Reading a helical surface: a nanobody against a DUF4398 domain-containing protein

The surface to be covered is mostly helical, and it mixes greasy patches with charged side chains of both signs. It belongs to a DUF4398 domain-containing protein from unclassified Deltaproteobacteria, possibly only one domain of it. The binder is a nanobody, which meets its target mainly through three loops.

Target sequence: MSVEGHRPFHVYWGGALLVVLLLSCTTQRETARGPAGPSTPEEQVAAVKEAVEKAIVAETWPRAEAGLDALRLIEPDVDAHQTRLRWVKRRRAVAEVFQEVEGLLESGAWLAARTRLETLKDRELDPEDEVERERLLLRVEEVKAPEW

Starting nanobody: QVQLVESGGGSVQAGGSLRLSCAASGNTFRRFSMGWFRQGPGKEREGVASINTIDGTTYYTDSVKGRFTISQDNAKNTIYLQMNSLKPEDTAMYFCAGERGSFWGPLSPSDADYWGRGTQVTVSS

A model of the two together, with the target as the first chain:
């Protein structure tokens, strides 16, 4: 059975062309990629890099992760791709914890929210995630003791 | 809002060394590249060195390679520029800059989102 979405693209090293790029970093239907013909390998790499940058700025971590997986296959000699992939995976995992905590706090489950946030206590977080963790810890206290 | 504050500038004789620091404050924005630019008297601003803060990759302009070293301390949100073997030609106002979007190469001045106020470096003969 196919491991769907798992193989974004790496066809251009073999010269085969257009379908794989359509599967990788965009919705599979959006483009014959405007360009009717095959892209050069350099143009394919540039397109994936642009998509990764946009995904990171928009904090759409699954897209960023998929694009970096593709870059590791296309440019296996670039060690930075693996370092950036690890960073994206950390950001994604932390964002998922924050989303779960937001839901718990909205339902009033402050103890569960605090417990979930504590799973991040021993981790080194990116500065933006440190700020968000502190914000959520304050919300835990507000939900725990609303106004006396 | 992100603020960048440079320090460490000053006057030194040729052959000397200085270490510049740039501390970033404001935790609401992740920057992917930080770097140093300089502008000498009557000259256009030019890039000196930059670092990708995620993977540590560094870039240098040719005139400073081997003499200047950029580094970072992410725990303090700070980058440094160690300047050795200084020459009178290095005399300039040095600016720290940062950006979020240029992920794959040296920091360019047109892509920088944040700039410091600058610190003067003067190298006398």
């Amino acid at each position: 059975m196919s491991v769907e979405g798992h193989r974004p693209f790496h066809v251009y090293w073999g010269g085969a062309l257009l379908v794989v790029l359509l599967l990788s970093c965009t919705t599979q239907r959006e483009t014959a990629r405007g360009p009717a013909g095959p892209s050069t390998p350099e143009e394919q790499v540039a397109a994936v890099k642009e998509a990764v940058e946009k995904a990171i700025v928009a904090e759409t971590w699954p897209r960023a992760e998929a694009g970096l997986d593709a870059l590791r296959l296309i440019e296996p000699d670039v060690d930075a791709h693996q370092t950036r992939l690890r960073w994206v995976k950390r950001r994604r995992a932390v964002a998922e914890v924050f989303q779960e905590v937001e839901g718990l706090l909205e339902s009033g489950a402050w103890l569960a929210a605090r417990t979930r946030l504590e799973t991040l206590k021993d981790r080194e977080l990116d500065p933006e995630d440190e700020v968000e963790r502190e914000r959520l810890l304050l919300r835990v206290e507000e939900v725990k003791a609303p106004e006396w | 809002q992100v603020q960048l504050v440079e320090s460490g500038g000053g006057s030194v004789q040729a052959g000397g060394s200085l270490r510049l620091s740039c501390a970033a404050s404001g935790n609401t924005f992740r920057r992917f590249s930080m770097g140093w630019f300089r502008q000498g008297p009557g000259k256009e601003r030019e890039g000196v060195a930059s670092i990708n803060t995620i993977d540590g990759t560094t870039y240098y302009t040719d005139s400073v390679k081997g003499r200047f070293t950029i580094s970072q301390d992410n725990a303090k949100n700070t980058i440094y520029l160690q300047m050795n073997s200084l020459k009178p030609e290095d005399t300039a106002m040095y600016f720290c800059a940062g950006e979020r979007g240029s992920f794959w190469g040296p920091l360019s001045p047109s892509d920088a989102d944040y700039w410091g106020r600058g610190t003067q470096v003067t190298v006398s003969s």

Both chains are numbered sequentially, so the nanobody numbers follow no antibody scheme. On the target, Val52, Ile56, Leu68, Leu71 and Trp87 offer nonpolar surface. Lys49 and Arg84 bring positive charge, while Glu53, Asp126 and Glu128 bring negative charge. Every structure here, and every gain, loss or tie, is a computed estimate and not a measurement. The starting nanobody is the first reference, and the model does not place it on the target with any confidence.

Mutant 1. I54W in the second loop is paired with W104K in the third. The pair is inferior to the reference by the score, so the starting design stays. Neither version is placed reliably, so no contact can explain the drop. Lys104 does swap a large aromatic for a flexible positive charge.

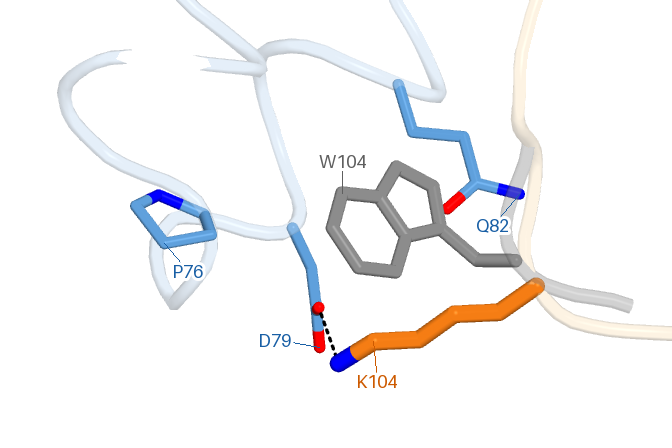
Close-up of W104K with target residues Pro76, Asp79 and Gln82, the old binder laid onto the new pose; the old side chain is gray, the new one orange and the target blue. Here and below, any dashes link polar atoms that lie close in one sampled model; the description keeps to bonds found in a majority of the models.

Mutant 2. The substitutions are F32D in the first loop and F103L in the third. This mutant is predicted to destabilize the complex, and the reference is unchanged. The binding position is again uncertain, which leaves the cause open. Asp32 replaces an aromatic ring with a negative charge; Leu103 stays nonpolar but loses the ring.

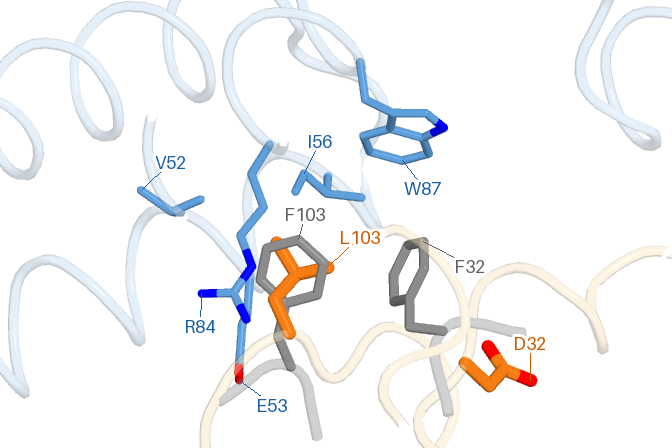
Close-up of F103L and F32D, with target residues Val52, Glu53, Ile56, Arg84 and Trp87.

Mutant 3. F29I, in the first loop, joins W104Y. By the score the result is inferior, and the starting design is kept. Both residues remain without a trustworthy position, so the models cannot say which change matters.

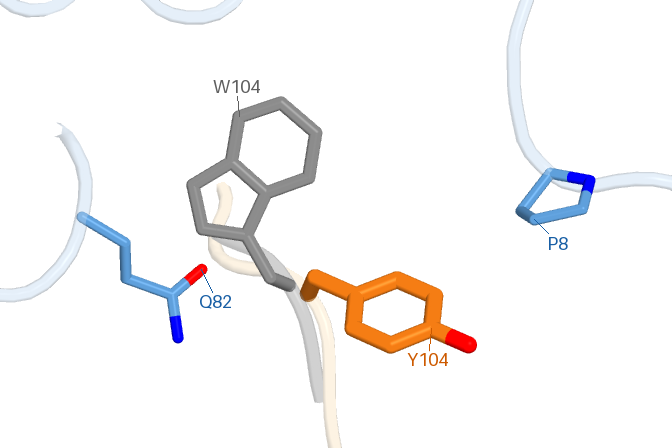
Close-up of W104Y with target residues Pro8 and Gln82, the old binder laid onto the new pose.

Mutant 4. Here R30H, in the first loop, accompanies W104P. The modelled interaction gets weaker, and the reference stands. Pro104 removes the aromatic ring and stiffens the chain, but without a dependable pose neither effect can be tied to the result.

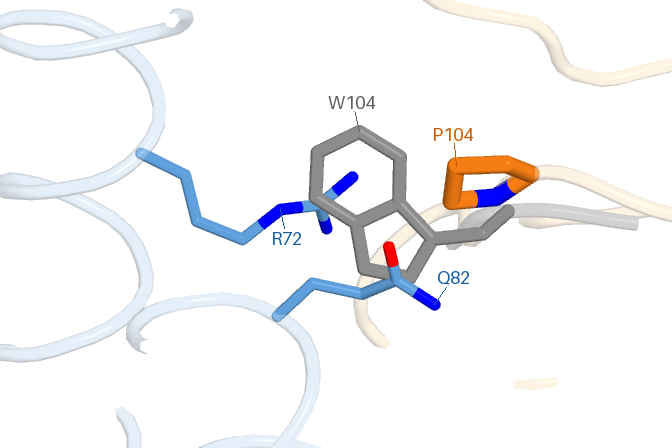
Close-up of W104P with target residues Arg72 and Gln82, the old binder laid onto the new pose.

Mutant 5. S102K and W104F fall close together in the third loop. The mutant is far superior by the score and becomes the new reference. The nanobody now has a defined predicted position. Phe104 packs against the target's Lys49, Val52, Glu53, Leu71 and Arg84, and its backbone hydrogen-bonds to Glu53, which Lys102 only grazes. Perhaps Phe, smaller than Trp yet still nonpolar and aromatic, fits this patch better, though the pair does not isolate it.

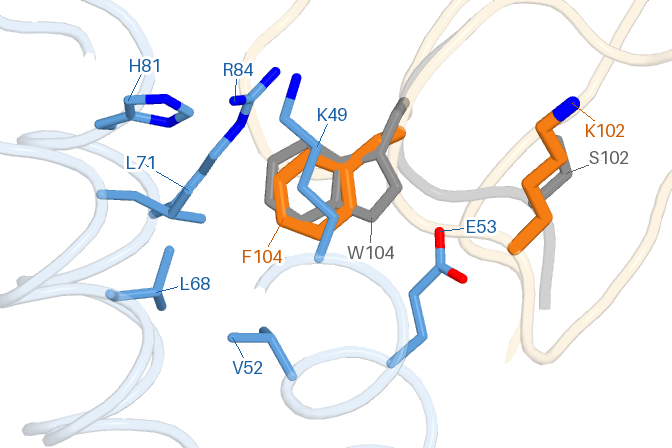
Close-up of W104F and S102K, with target residues Lys49, Val52, Glu53, Leu68, Leu71, His81 and Arg84.

Mutant 6. D55E lengthens an acidic side chain in the second loop, and K102S restores the original serine. The pair is predicted to destabilize the complex strongly, so the reference is retained. Yet Glu55 keeps what Asp55 had: packing on Ala80, Thr83 and Arg84 and a salt bridge with Arg84. Ser102 touches Glu53 as lightly as Lys102 did, and Phe104 even adds Leu68. The contacts do not account for the fall.

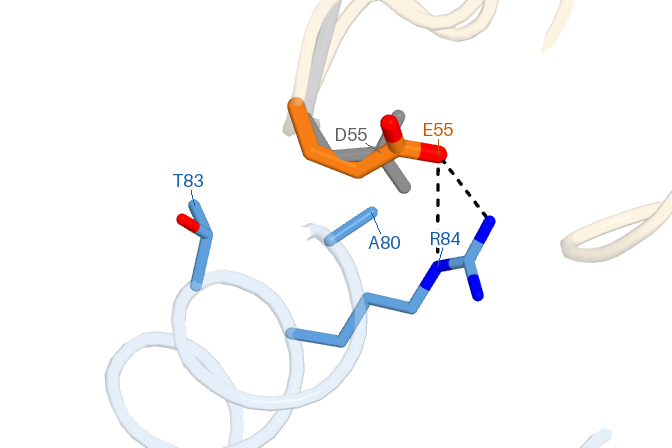
Close-up of D55E, with target residues Ala80, Thr83 and Arg84.

Mutant 7. R31Y, in the first loop, is combined with K102S. The modelled interaction becomes much weaker, and this mutant is set aside. Arg31 has no lasting contact in the reference and Lys102 only a faint one with Glu53, yet the confident position disappears. So little is lost locally that the cause stays unclear.

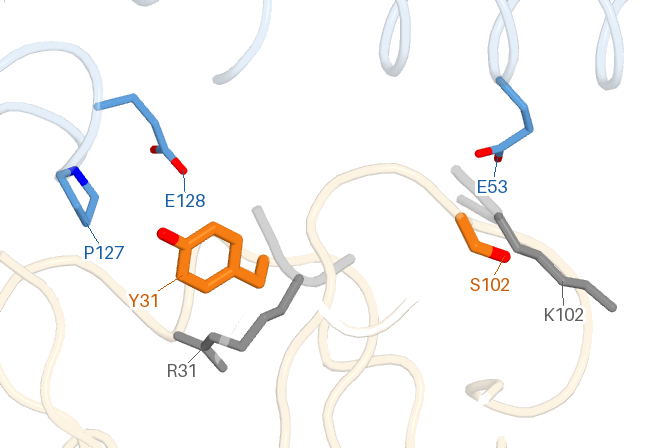
Close-up of K102S and R31Y, with target residues Glu53, Pro127 and Glu128.

Mutant 8. F29L and F103I each replace an aromatic side chain with an aliphatic one. The score is essentially level, and the reference is not replaced. Leu29 packs on Glu128, where Phe29 made only slight contact. Ile103 keeps its backbone hydrogen bond to Glu53 but loses Phe103's packing on Glu53, Ile56, Arg84 and Trp87. Elsewhere Arg100 gains a salt bridge with Glu128, and Lys102 packs on Glu53. These gains may offset the lost packing.

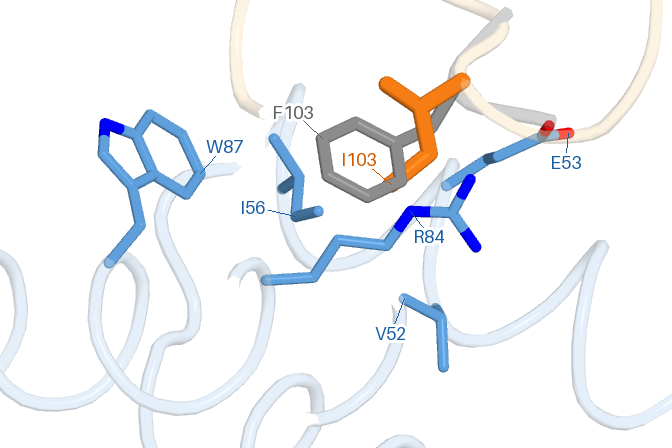
Close-up of F103I, with target residues Val52, Glu53, Ile56, Arg84 and Trp87.

Mutant 9. F32P and F104Y are introduced together. They leave the mutant inferior by the score, and it is not carried forward. Phe32 packs on Ile56 and Trp87; Pro32 only grazes Trp87. Tyr104 gives up Val52 and Leu71, picks up His81 and keeps its backbone bond to Glu53. New links from Arg31 to Glu128 and from the Phe103 backbone to Arg84 do not compensate. Lost nonpolar packing is a likely reason.

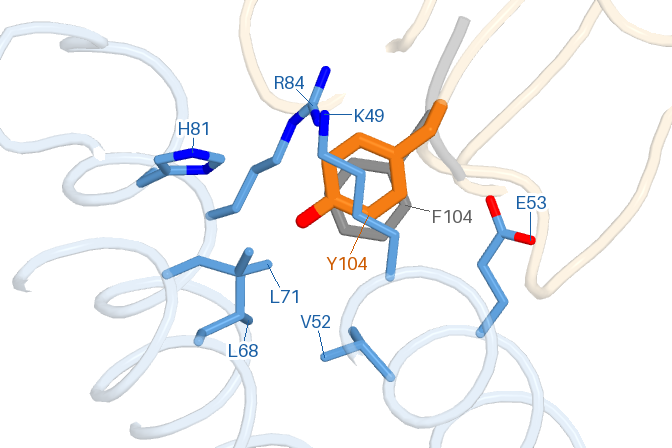
Close-up of F104Y, with target residues Lys49, Val52, Glu53, Leu68, Leu71, His81 and Arg84.

Mutant 10. F104Y appears again, now beside T57R in the second loop. The complex is predicted to be greatly destabilized, and the reference holds. Thr57 lightly touches Ala80 and Arg84, but neither new residue has a reliable position. A charged side chain may be a poor replacement for a small neutral one here, though Tyr104 could equally contribute.

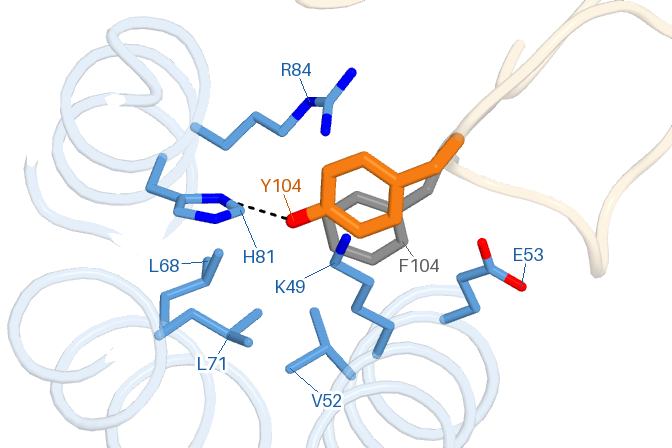
Close-up of F104Y in the mutant with T57R, with target residues Lys49, Val52, Glu53, Leu68, Leu71, His81 and Arg84.

Mutant 11. I54Y and F104R change the second and third loops. By the score this mutant is far inferior, and it goes no further. Ile54 packs on Trp87 in the reference, and Phe104 fills its mixed patch; with both replaced, the confident pose is gone. Arg104 probably suits Val52 and Leu71 badly because it is charged, but the part played by Tyr54 is not separated.

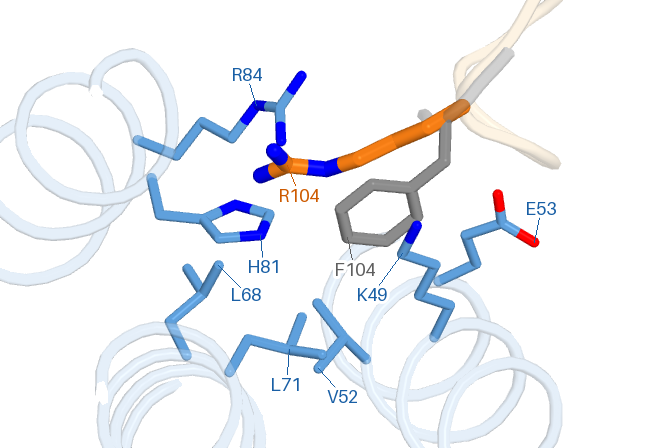
Close-up of F104R laid onto the earlier design's pose, with target residues Lys49, Val52, Glu53, Leu68, Leu71, His81 and Arg84.

Mutant 12. The substitutions are F29H and T57E. The modelled interaction weakens, leaving the reference in place. His29 loses the slight contact Phe29 had with Glu128, while Glu57 grazes Ala80 and Arg84 just as Thr57 did. These small differences do not settle the cause.

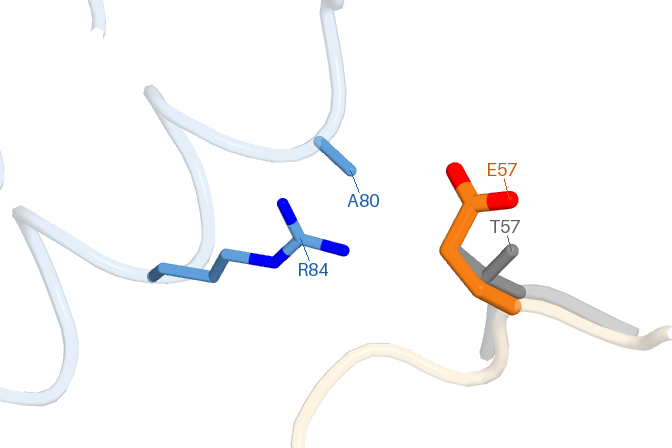
Close-up of T57E, with target residues Ala80 and Arg84.

Mutant 13. T57D is paired with F104A. The outcome is a large predicted loss of stability, and the mutant is dropped. The defined position vanishes with it. Ala104 is too small to replace the packing of Phe104, a plausible reason, although Asp57 changes at the same time.

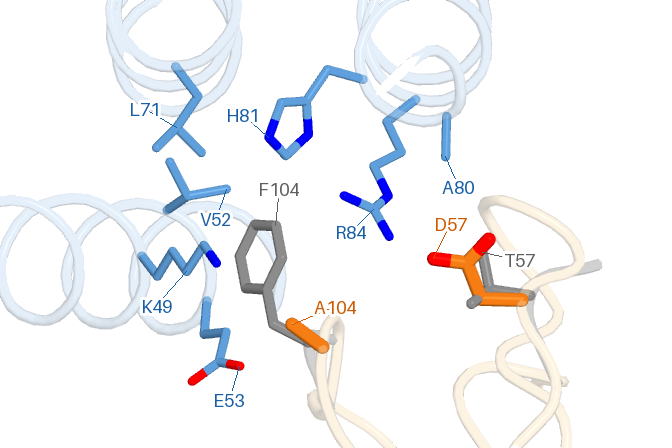
Close-up of F104A and T57D laid onto the earlier design's pose, with target residues Lys49, Val52, Glu53, Leu71, Ala80, His81 and Arg84.

Mutant 14. F32Y and F103Y each add a hydroxyl to an aromatic ring. The pair is inferior by the score, so the reference remains. Tyr32 still packs on Ile56 and Trp87. Tyr103 keeps its backbone bond to Glu53 and its packing on Glu53, Ile56 and Arg84, but loses Trp87. The added polarity may disfavor that nonpolar contact.

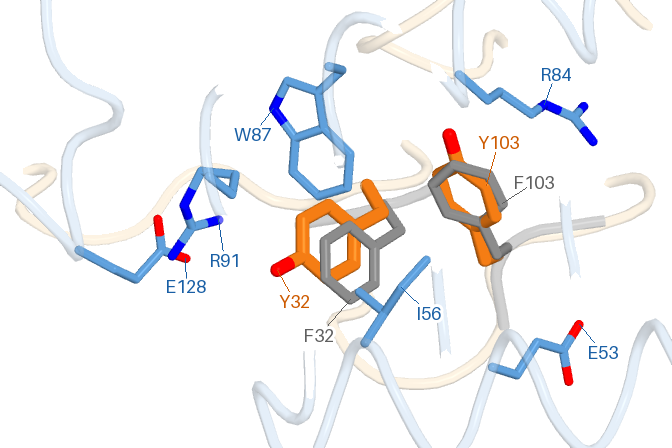
Close-up of F103Y and F32Y, with target residues Glu53, Ile56, Arg84, Trp87, Arg91 and Glu128.

Mutant 15. R31Y and D55E, each seen before in another pair, now come together. This mutant is superior by the score and becomes the reference. Tyr31 makes no lasting contact, and Glu55 repeats Asp55's packing and salt bridge with Arg84. The pose shifts, however: Asn27 packs on Pro127, Thr28 on Val131, and Arg100 pairs with Glu128. Those added contacts fit the gain, but neither substitution can claim it.

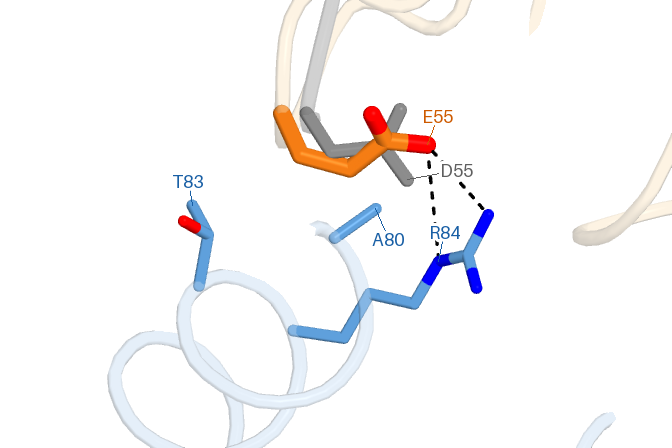
Close-up of D55E, with target residues Ala80, Thr83 and Arg84.

Mutant 16. F29M is joined by R100S in the third loop. The mutant is predicted to destabilize the complex, and the reference is kept. Met29 still packs on Glu128, but Ser100 loses Arg100's salt bridge with that residue and only brushes Val57. Arg30 gains packing on Trp87 as the pose shifts. Losing a positive charge opposite Glu128 is a reasonable explanation.

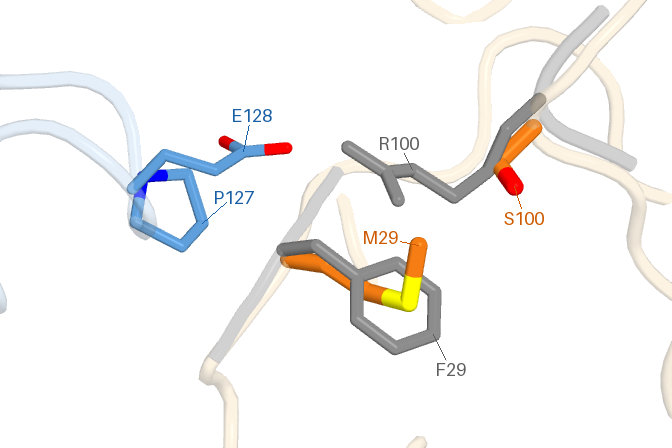
Close-up of F29M and R100S, with target residues Pro127 and Glu128.

Mutant 17. E99G and K102S both alter the third loop. The modelled interaction gets stronger, and this mutant is the new reference. Residue 99 has no lasting contact before or after. The Ser102 backbone now hydrogen-bonds to Glu53, while Phe104 gives up its own bond and packing there and gains Leu68. Asn27 loses Pro127, and the nanobody's Asp111 sits near Glu53, a like-charge pairing. The contacts are mixed and do not show which substitution helps.

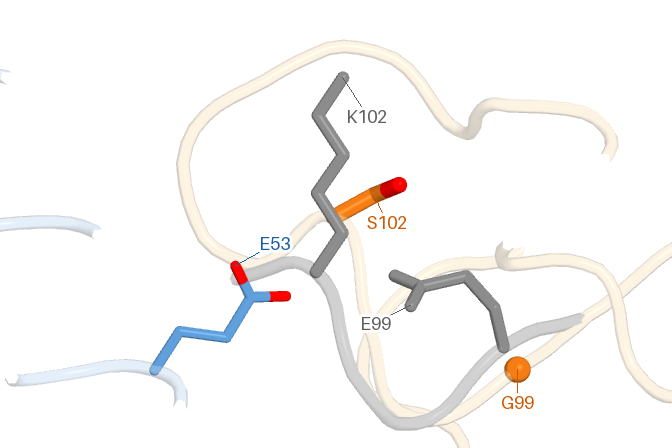
Close-up of K102S and E99G, with target residue Glu53.

Mutant 18. E55D shortens the acid in the second loop, and F104Y returns to the third. By the score the mutant is far inferior, and the reference stays. Asp55 keeps the salt bridge with Arg84 but loses Ala80. Tyr104 regains Glu53, through packing and a backbone bond, but loses Leu68, Leu71 and His81. Thr28 also loses Val131, and Phe103 loses Trp87. Reduced nonpolar packing is the likeliest reading, with the two changes unseparated.

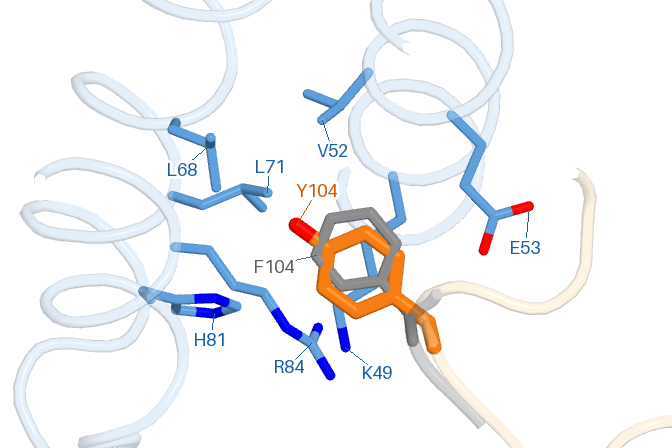
Close-up of F104Y, with target residues Lys49, Val52, Glu53, Leu68, Leu71, His81 and Arg84.

The best design overall is mutant 17, which is far superior to the starting nanobody by the score. It differs from it by R31Y, D55E, E99G and W104F, with Ser102 back in its original form.

Final nanobody: QVQLVESGGGSVQAGGSLRLSCAASGNTFRYFSMGWFRQGPGKEREGVASINTIEGTTYYTDSVKGRFTISQDNAKNTIYLQMNSLKPEDTAMYFCAGGRGSFFGPLSPSDADYWGRGTQVTVSS

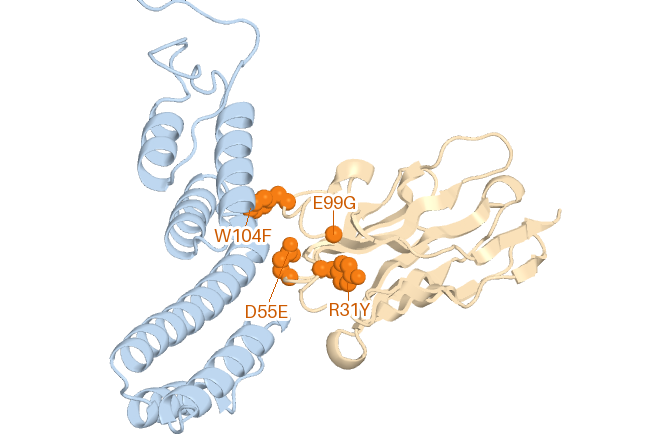
The whole final complex, with the target pale blue, the binder pale orange, and the side chains that differ from the start shown as orange spheres.

What this target appears to want is a nonpolar, aromatic core framed by matched charges. The predictions favor Phe at binder position 104, against Lys49, Val52, Leu68, Leu71, His81 and Arg84. Trp, Tyr, Lys, Arg, Pro and Ala all fare worse there, though always alongside another change. Phe32 and Ile54 support this core at Trp87, and no replacement tried at either improves the score. Phe103 is also favored, but Ile103 comes out level in its pair, so an aromatic ring may not be essential.

Around the core, an acid at 55 pairs with Arg84. Asp and Glu both do so, and their ranking depends on the accompanying change. Arg100 suits Glu128, and Arg30 forms a salt bridge with Asp126. Position 57 seems best left small and neutral, since Arg, Glu and Asp all accompany losses. Position 29 tolerates some nonpolar variation, while position 102 depends on its partners: K102S appears in both weaker and stronger mutants.

The predictions advise against polar or charged groups at 104, against giving up Arg100's positive charge, and against adding negative charge near Glu53, where Asp111 already sits close. Testing the paired substitutions singly would show which lessons hold.